The binder covers the outer face of a β-sheet in a DNA-directed RNA polymerase sequence from a Thermoprotei archaeon, possibly a single domain of that protein. Nonpolar side chains fill the middle of this surface, and charged ones line its edges. All structures and outcomes here come from computer prediction and have not been tested experimentally.

Target sequence: MIHIAERLTPDRVRPGDRYYKDTVTFEVVEVNKTADIRGMSIYIIAYRIIDHRGNRTFTSPVAHLFVTSGEDVKKHIMKVIDDYIKLRDQLLSAIR

Starting nanobody: QVQLQESGGGSVQAGGSLKLSCAASGRTSGISYIGWFRQAPGQDREFVATIDRDGSTNYADSVKGRFTISRDNAKNTGYLQMNSLKPEDTAVYYCAAFVRESRGSYKFTAYWGQGTQVTVSS

Predicted structure:
Amino acid sequence: MIHIAERLTPDRVRPGDRYYKDTVTFEVVEVNKTADIRGMSIYIIAYRIIDHRGNRTFTSPVAHLFVTSGEDVKKHIMKVIDDYIKLRDQLLSAIR
Amino acid sequence: QVQLQESGGGSVQAGGSLKLSCAASGRTSGISYIGWFRQAPGQDREFVATIDRDGSTNYADSVKGRFTISRDNAKNTGYLQMNSLKPEDTAVYYCAAFVRESRGSYKFTAYWGQGTQVTVSS
């Protein structure tokens, strides 16, 4: 059987959805669909990063991810997680 | 109510630069994000960049390292510096302002400019 990865379009994203990588969780807080004057929808995904490392938990302020209706949201979510991990690791390296 | 006016579009050769401006007027104190989006003929509108009130930025992968978004809160104006332009950057560029619907809400009302054409020749 051949498995074909399914794209995650923004209309399928719901509050409470969670995406994981390493110790990091991307948690969807809210999803807003805005109509624009030109008839194209922008989705604004409110999210937080939760990072469980040992006995420590970091929870970020709510931030926003802006995507259009035709985009693969999972690529954007994984990039947000990867960027967080990169910054985290740079900061940890700098204080050591 | 927020009104947005883009400027700075035009035609350039590949490798050139342009700086777009987005002047906001009206009830501008509520603007949480200023963003740039673009739409090429026959394509869906694409996210380009956003900047929040504190100066935190996000960019589409396709423009990262080439485009810089900024804002001048005193002038209620956002900017998009576009360097190393490519023919695939050709599009109408739209400024957007995102105003929080209510205190404590994660929902926004979007206000849009009319768009400014950017054309990059090979």

Residues are numbered sequentially along each chain, without an antibody numbering scheme. At the start, the binder's Y33, F37, F47, T50 and F98 surround the target's F66, while the binder's CDR3 loop also reaches across to target residues V29, E30, N32 and T34. Every mutation is in the binder, and each mutant is made from, and compared with, the best design so far.

## Mutant 1: Y33D

Does Y33D, in CDR1, damage predicted binding to the target?

Result: It does; predicted binding suffers badly. The binder's Y33 hydrogen-bonds to the target's H64 and rests against both H64 and F66. With aspartate, no reliable binding arrangement emerges. A short, charged side chain probably cannot replace the ring that covers these residues, so Y33 stays.

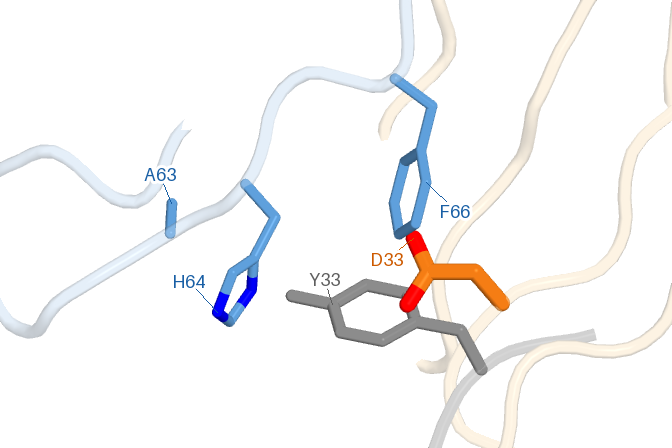
Y33D beside target A63, H64 and F66, with the old side chain in gray, the new one in orange and target residues in blue. Only one of the repeated predictions is pictured each time, with dashes for its possible hydrogen bonds; the text counts only contacts that most of the models share.

## Mutant 2: Y106L

Is Y106L, in CDR3, predicted to raise affinity?

Result: No, predicted affinity is about the same. Leucine touches target V29, E30, A46 and V62, just as tyrosine does, and the binder's F37 gains contact with target T68. This patch seems content with a sizeable nonpolar side chain, aromatic or otherwise. With no clear gain, the mutation is not adopted here.

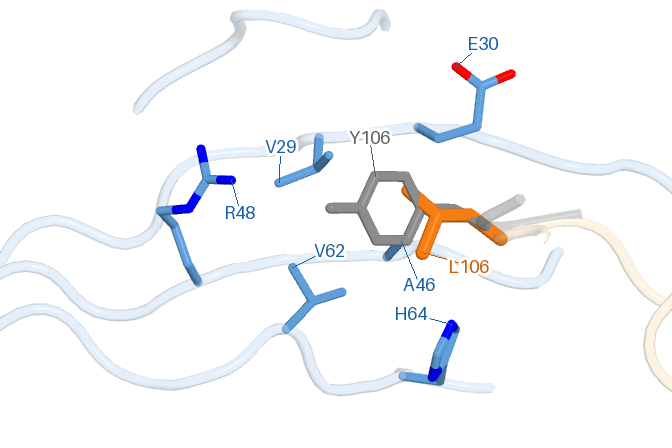
Y106L among target V29, E30, A46 and V62.

## Mutant 3: S32Y

How does S32Y, in CDR1, rate: helpful, harmful or neutral?

Result: It helps predicted binding. Neither serine nor tyrosine makes steady contact with the target, and the salt bridge from binder K107 to target E30 disappears, so the contacts do not explain the gain. An effect on the shape of CDR1 is one possibility. S32Y is carried forward.

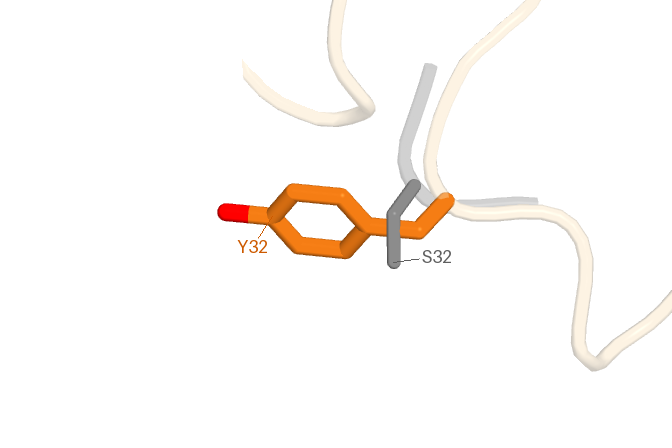
S32Y, with no target residue close enough to be drawn.

## Mutant 4: T50V

Is T50V, in CDR2, a favourable change for binding the target?

Result: No, it is predicted to be unfavourable. Valine has nearly the shape of threonine and still touches target F66, while the binder's F98 gains contact with target T34. Nothing in these contacts accounts for the decline, although the threonine hydroxyl may have a role within the binder. T50 stays.

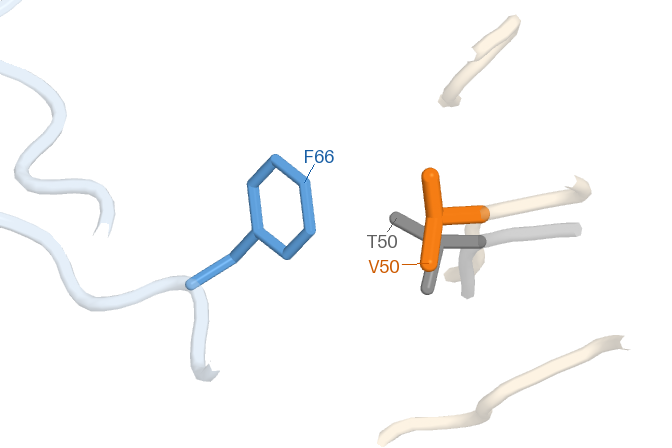
T50V next to target F66.

## Mutant 5: Y106A

Is the Y106A mutant predicted to improve on the best design so far?

Result: No, it is a step backward. Alanine still touches target E30 but no longer reaches V29, A46 or V62, and binder R45 loses its salt bridge to target D36. Since leucine is tolerated here, the likely problem is that a lone methyl group leaves the nonpolar patch uncovered. Y106 is retained.

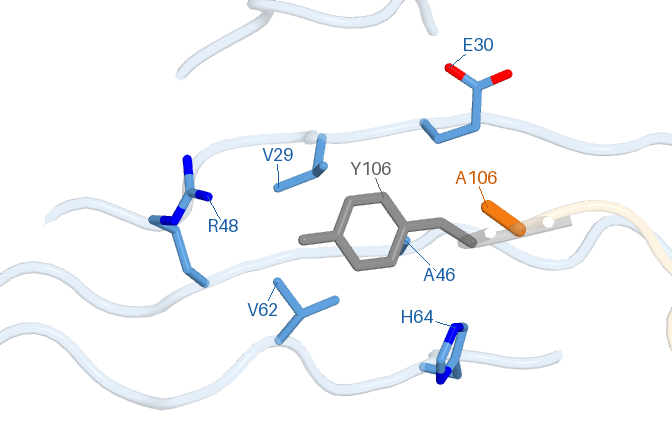
Y106A with target V29, E30, A46 and V62.

## Mutant 6: Y33R + T50S + F98L

Is Y33R + T50S + F98L, which alters all three CDRs, worse at binding than the best design so far?

Result: Yes, it is predicted to be far worse. All three original residues touch target F66, with Y33 also meeting target H64 and F98 meeting target I44. The mutant cannot be placed on the target with confidence. Removing two rings and adding a charge plausibly disrupts this cluster, but no single mutation can be blamed, and none is kept.

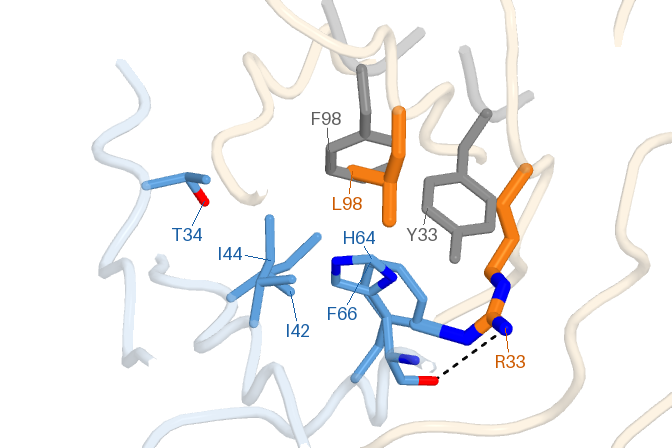
Y33R and F98L near target I44, H64 and F66.

## Mutant 7: A110P

Does A110P, in CDR3, harm predicted binding?

Result: It does, severely. The binder's A110 lies against target T34, whereas the proline mutant settles into no dependable position on the target. Proline restricts the backbone and removes its amide hydrogen, which may not suit the way CDR3 sits in this particular design. A110 stays.

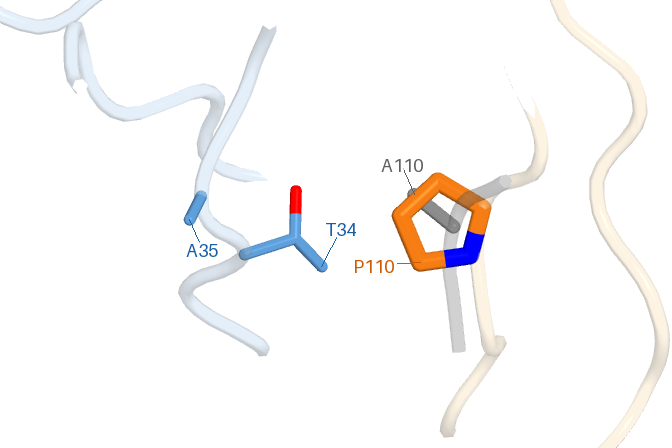
A110P beside target T34 and A35.

## Mutant 8: F98K

Is F98K, in CDR3, expected to bring a gain in affinity?

Result: No, predicted affinity falls sharply. The binder's F98 nestles against target I44 and F66, and with lysine the modelled complex becomes uncertain. Burying a positive charge among nonpolar side chains is costly, and that, with the loss of the ring, is the likely cause. F98 stays.

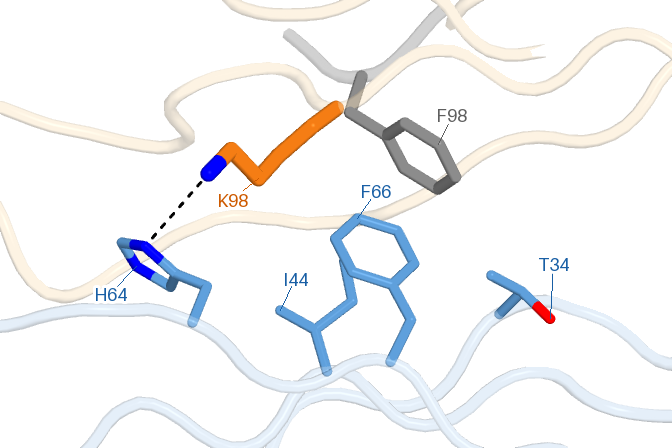
F98K facing target T34, I44, H64 and F66.

## Mutant 9: Y33F + N58R + Y106L

Does Y33F + N58R + Y106L help, hurt or make no difference?

Result: It helps predicted binding greatly. The binder's F33 gives up the hydrogen bond to target H64 but keeps touching H64 and F66 and adds I44. In CDR2, N58 only grazes target H64, whereas the longer R58 forms a salt bridge with target E71, hydrogen-bonds to the F66 backbone and to H76, and lies along H76. The binder's L106 touches target E30 and A46, though no longer V29 or V62.

Elsewhere, binder Y32 now meets target H64, binder F37 meets target M40, and binder D44 meets target R38. The binder's R45 loses its links to target D36 and T68 but also escapes the like charge of R38.

Y106L alone was neutral earlier, so the arginine's polar network and the phenylalanine's nonpolar fit are the likelier sources of the gain, though neither is isolated. All three mutations are carried forward.

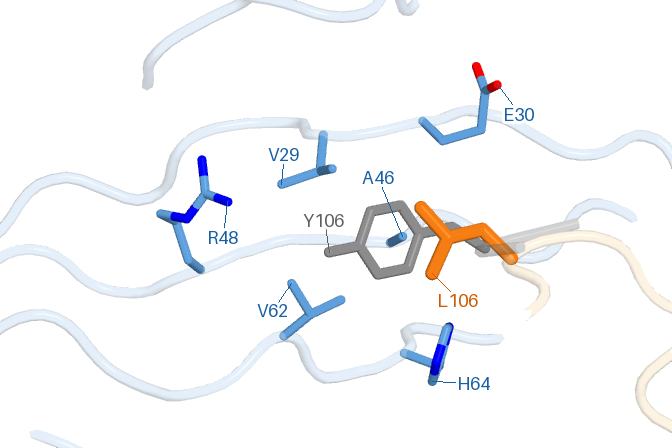
Y106L with target V29, E30, A46 and V62.

## Mutant 10: Y32F + R58L + F98M

Is Y32F + R58L + F98M favourable for binding the target?

Result: No, it is predicted to be strongly unfavourable. The binder's F32 loses touch with target H64. L58 rests on target F66 but cannot make the arginine's salt bridge or hydrogen bonds, and M98 keeps target I44 and F66 while losing T34 and I42. The binder also shifts, separating its F33 from target I44 and returning its R45 to the vicinity of target D36 and R38. Any of these changes could contribute, and all three mutations are dropped.

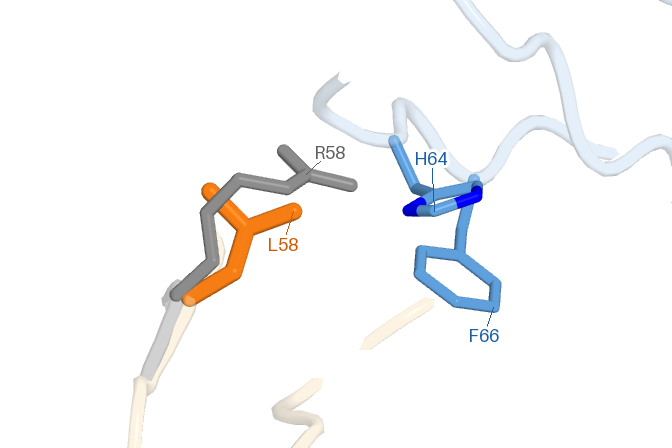
R58L near target H64 and F66, with the old binder laid onto the new pose.

## Mutant 11: A110P

Is A110P, made now in the design carrying F33, R58 and L106, predicted to be an improvement?

Result: Yes, it is an improvement. In this design the binder's A110 only brushes target T34 and A35, and the proline ring sits against both. It probably fills a small gap and may stiffen CDR3 as well. The same mutation fares very badly in mutant 7, so its value depends on the rest of the binder. A110P is carried forward.

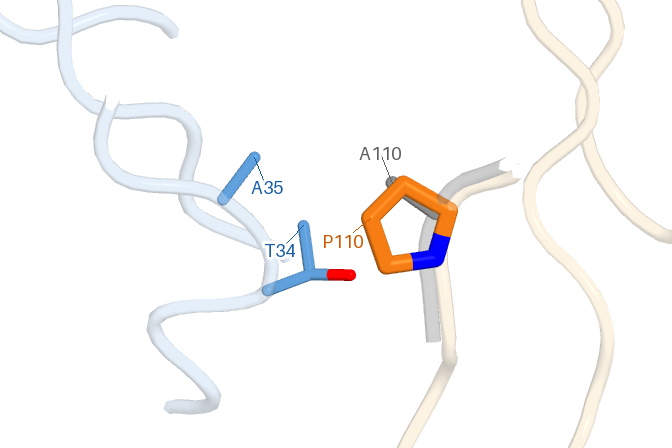
A110P alongside target T34 and A35.

## Mutant 12: Y32D + R58Q + L106Q

Does Y32D + R58Q + L106Q bind less well than the best design so far?

Result: Yes, in the prediction it is much worse. The binder's D32 makes no lasting contact with the target. Q58 keeps the hydrogen bond to the target's F66 backbone but loses E71 and H76. Q106 still touches target E30 and A46 and adds a hydrogen bond to H64.

Binder K107 regains its salt bridge to target E30, but binder F33, F37 and D44 part from target I44, M40 and R38, respectively. The new polar contacts apparently fail to offset the losses, which cannot be pinned on one mutation. None is kept.

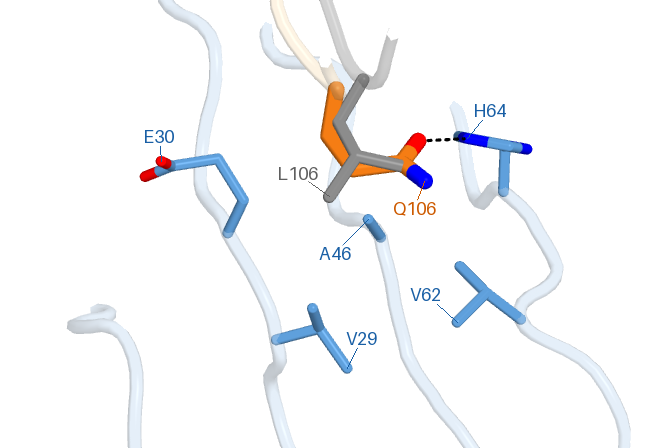
L106Q near target E30, A46 and H64.

## Mutant 13: R58Y

Does R58Y weaken predicted binding to the target?

Result: It does, by a wide margin. The binder's R58 links target E71, H76 and the F66 backbone, and with tyrosine no trustworthy complex is obtained. A rigid, neutral ring cannot supply the salt bridge and may also fit poorly in this space. This single mutation supports the importance of R58, which stays.

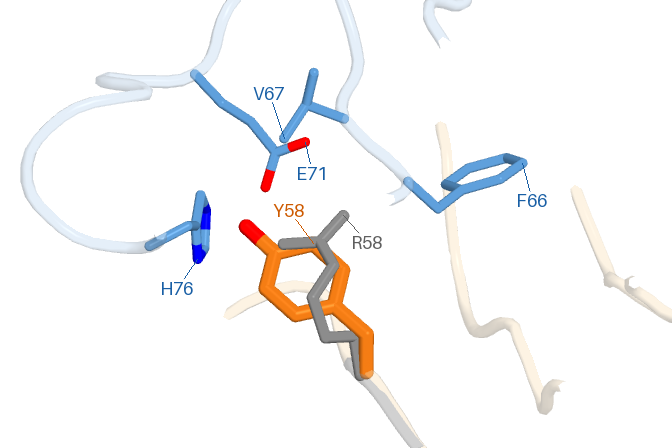
R58Y near target F66, V67, E71 and H76, with the mutant laid onto the earlier design's pose.

## Mutant 14: Y32E + F33Y + T109E

Is Y32E + F33Y + T109E predicted to increase affinity?

Result: No, it greatly reduces predicted affinity. The binder's E32 loses target H64, and E109 in CDR3 lacks even the threonine's light contact with target T34. The restored Y33 hydrogen-bonds to target H64 again but gives up I44. The binder shifts, pulling its D44 away from target R38 and G39. Two negative charges without target partners may be costly, though their effect cannot be separated from that of F33Y. All three mutations are dropped.

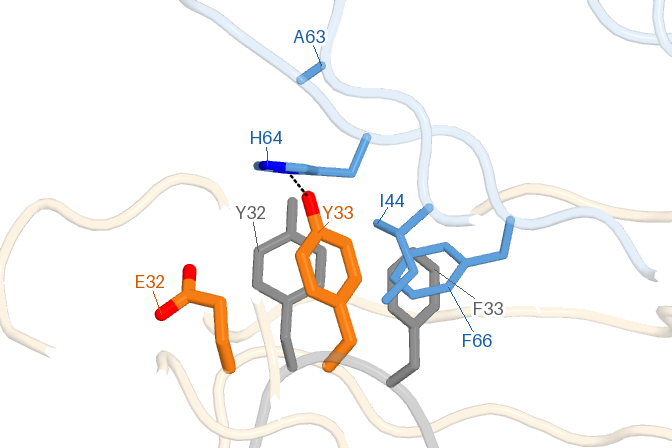
F33Y and Y32E near target I44, H64 and F66.

## Mutant 15: P110M

Is P110M helpful, harmful or neutral?

Result: It hurts predicted binding considerably. Methionine keeps contact with target A35 but loses T34. Nearby, binder F108 loses its backbone hydrogen bond to target T34 and binder K107 leaves target N32, while binder D44 parts from target G39. This suggests that a long, flexible side chain holds CDR3 against the target's strand less well than the compact proline. P110 stays.

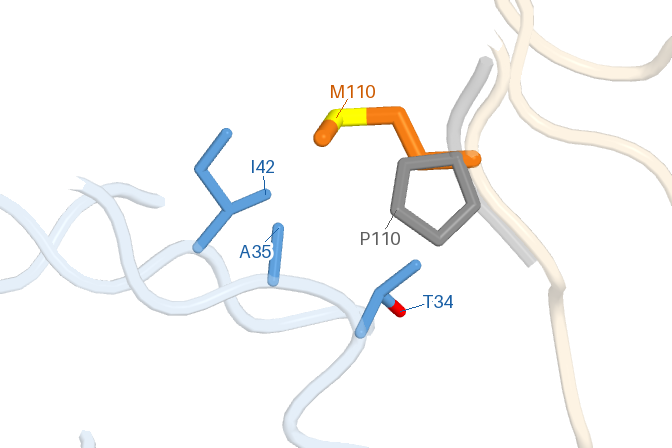
P110M near target T34, A35 and I42.

## Mutant 16: T109D

Would T109D favour binding to the target?

Result: No, it is predicted to be very unfavourable. The binder's T109 only skims target T34, and aspartate makes no steady contact. Yet binder Y32, F33 and F37 lose touch with target H64, I44 and M40, respectively, and binder K64 approaches the like-charged target K79. New hydrogen bonds from binder R58 to target Y47 and the H64 backbone do not compensate. The effect seems indirect, perhaps through a change in how CDR3 sits. T109 stays.

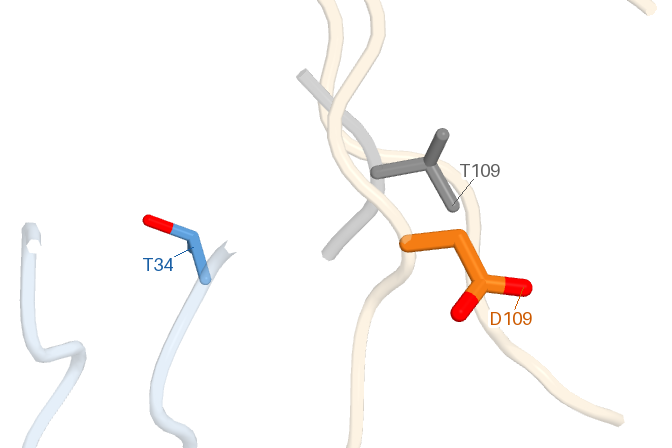
T109D next to target T34.

## Mutant 17: T50S

Is the T50S mutant predicted to outperform the best design so far?

Result: No, it is a setback. Serine still touches target F66, so the contacts offer no clear explanation. Valine lacks the hydroxyl and serine lacks the methyl, and each does worse in the design where it is tried, suggesting that both parts of threonine matter. T50 stays.

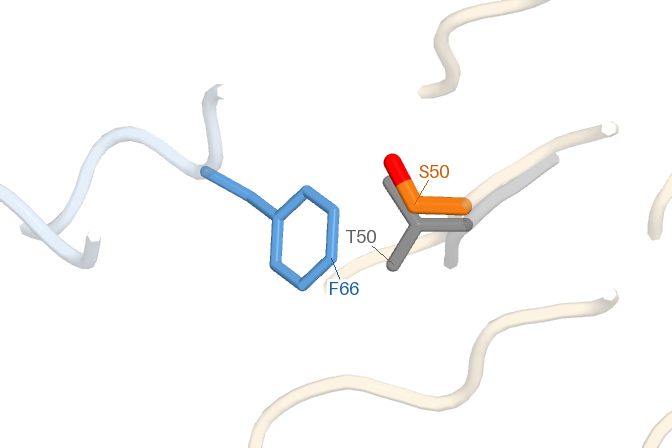
T50S beside target F66.

## What the target wants from a binder

The best design overall is mutant 11, which carries S32Y + Y33F + N58R + Y106L + A110P. It is predicted to bind far better than the starting nanobody, and its interface is modelled with confidence.

Final sequence: QVQLQESGGGSVQAGGSLKLSCAASGRTSGIYFIGWFRQAPGQDREFVATIDRDGSTRYADSVKGRFTISRDNAKNTGYLQMNSLKPEDTAVYYCAAFVRESRGSLKFTPYWGQGTQVTVSS

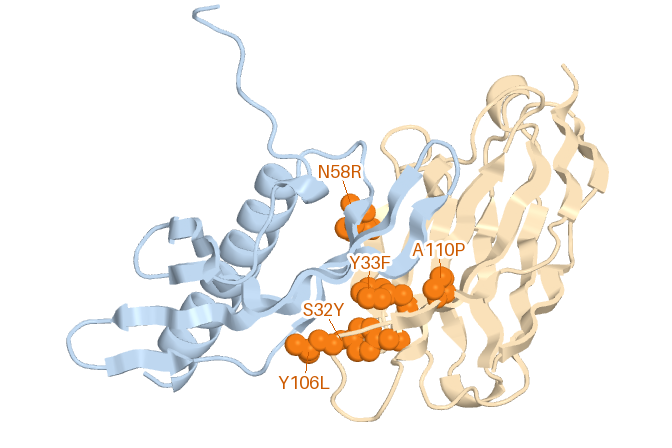
The whole final complex, with the target in pale blue, the binder in pale orange and side chains that differ from the start as orange spheres.

The predictions favour aromatic cover for the target's I42, I44, H64 and F66. Binder F33 and F98 provide it, alongside the unmutated F37, F47, F108 and W112, with threonine preferred at binder position 50. At the edge of this patch, they favour arginine at binder position 58, where its length and charge suit target E71 and H76. Tyrosine is favoured over serine at binder position 32, and it ends up against target H64.

In CDR3, the predictions favour a sizeable nonpolar residue at 106, either leucine or tyrosine, and a backbone at F108 that stays hydrogen-bonded to target N32 and T34. Proline at binder position 110 fits against target T34 and A35, but helps only in the design that already has F33, R58 and L106.

The changes to avoid, by these predictions, are charged residues at binder positions 33 and 98, acidic residues at 109, alanine at 106, methionine at 110 and replacement of R58. Extra polar contacts do not rescue the mutants that give up nonpolar contact at the centre of the sheet.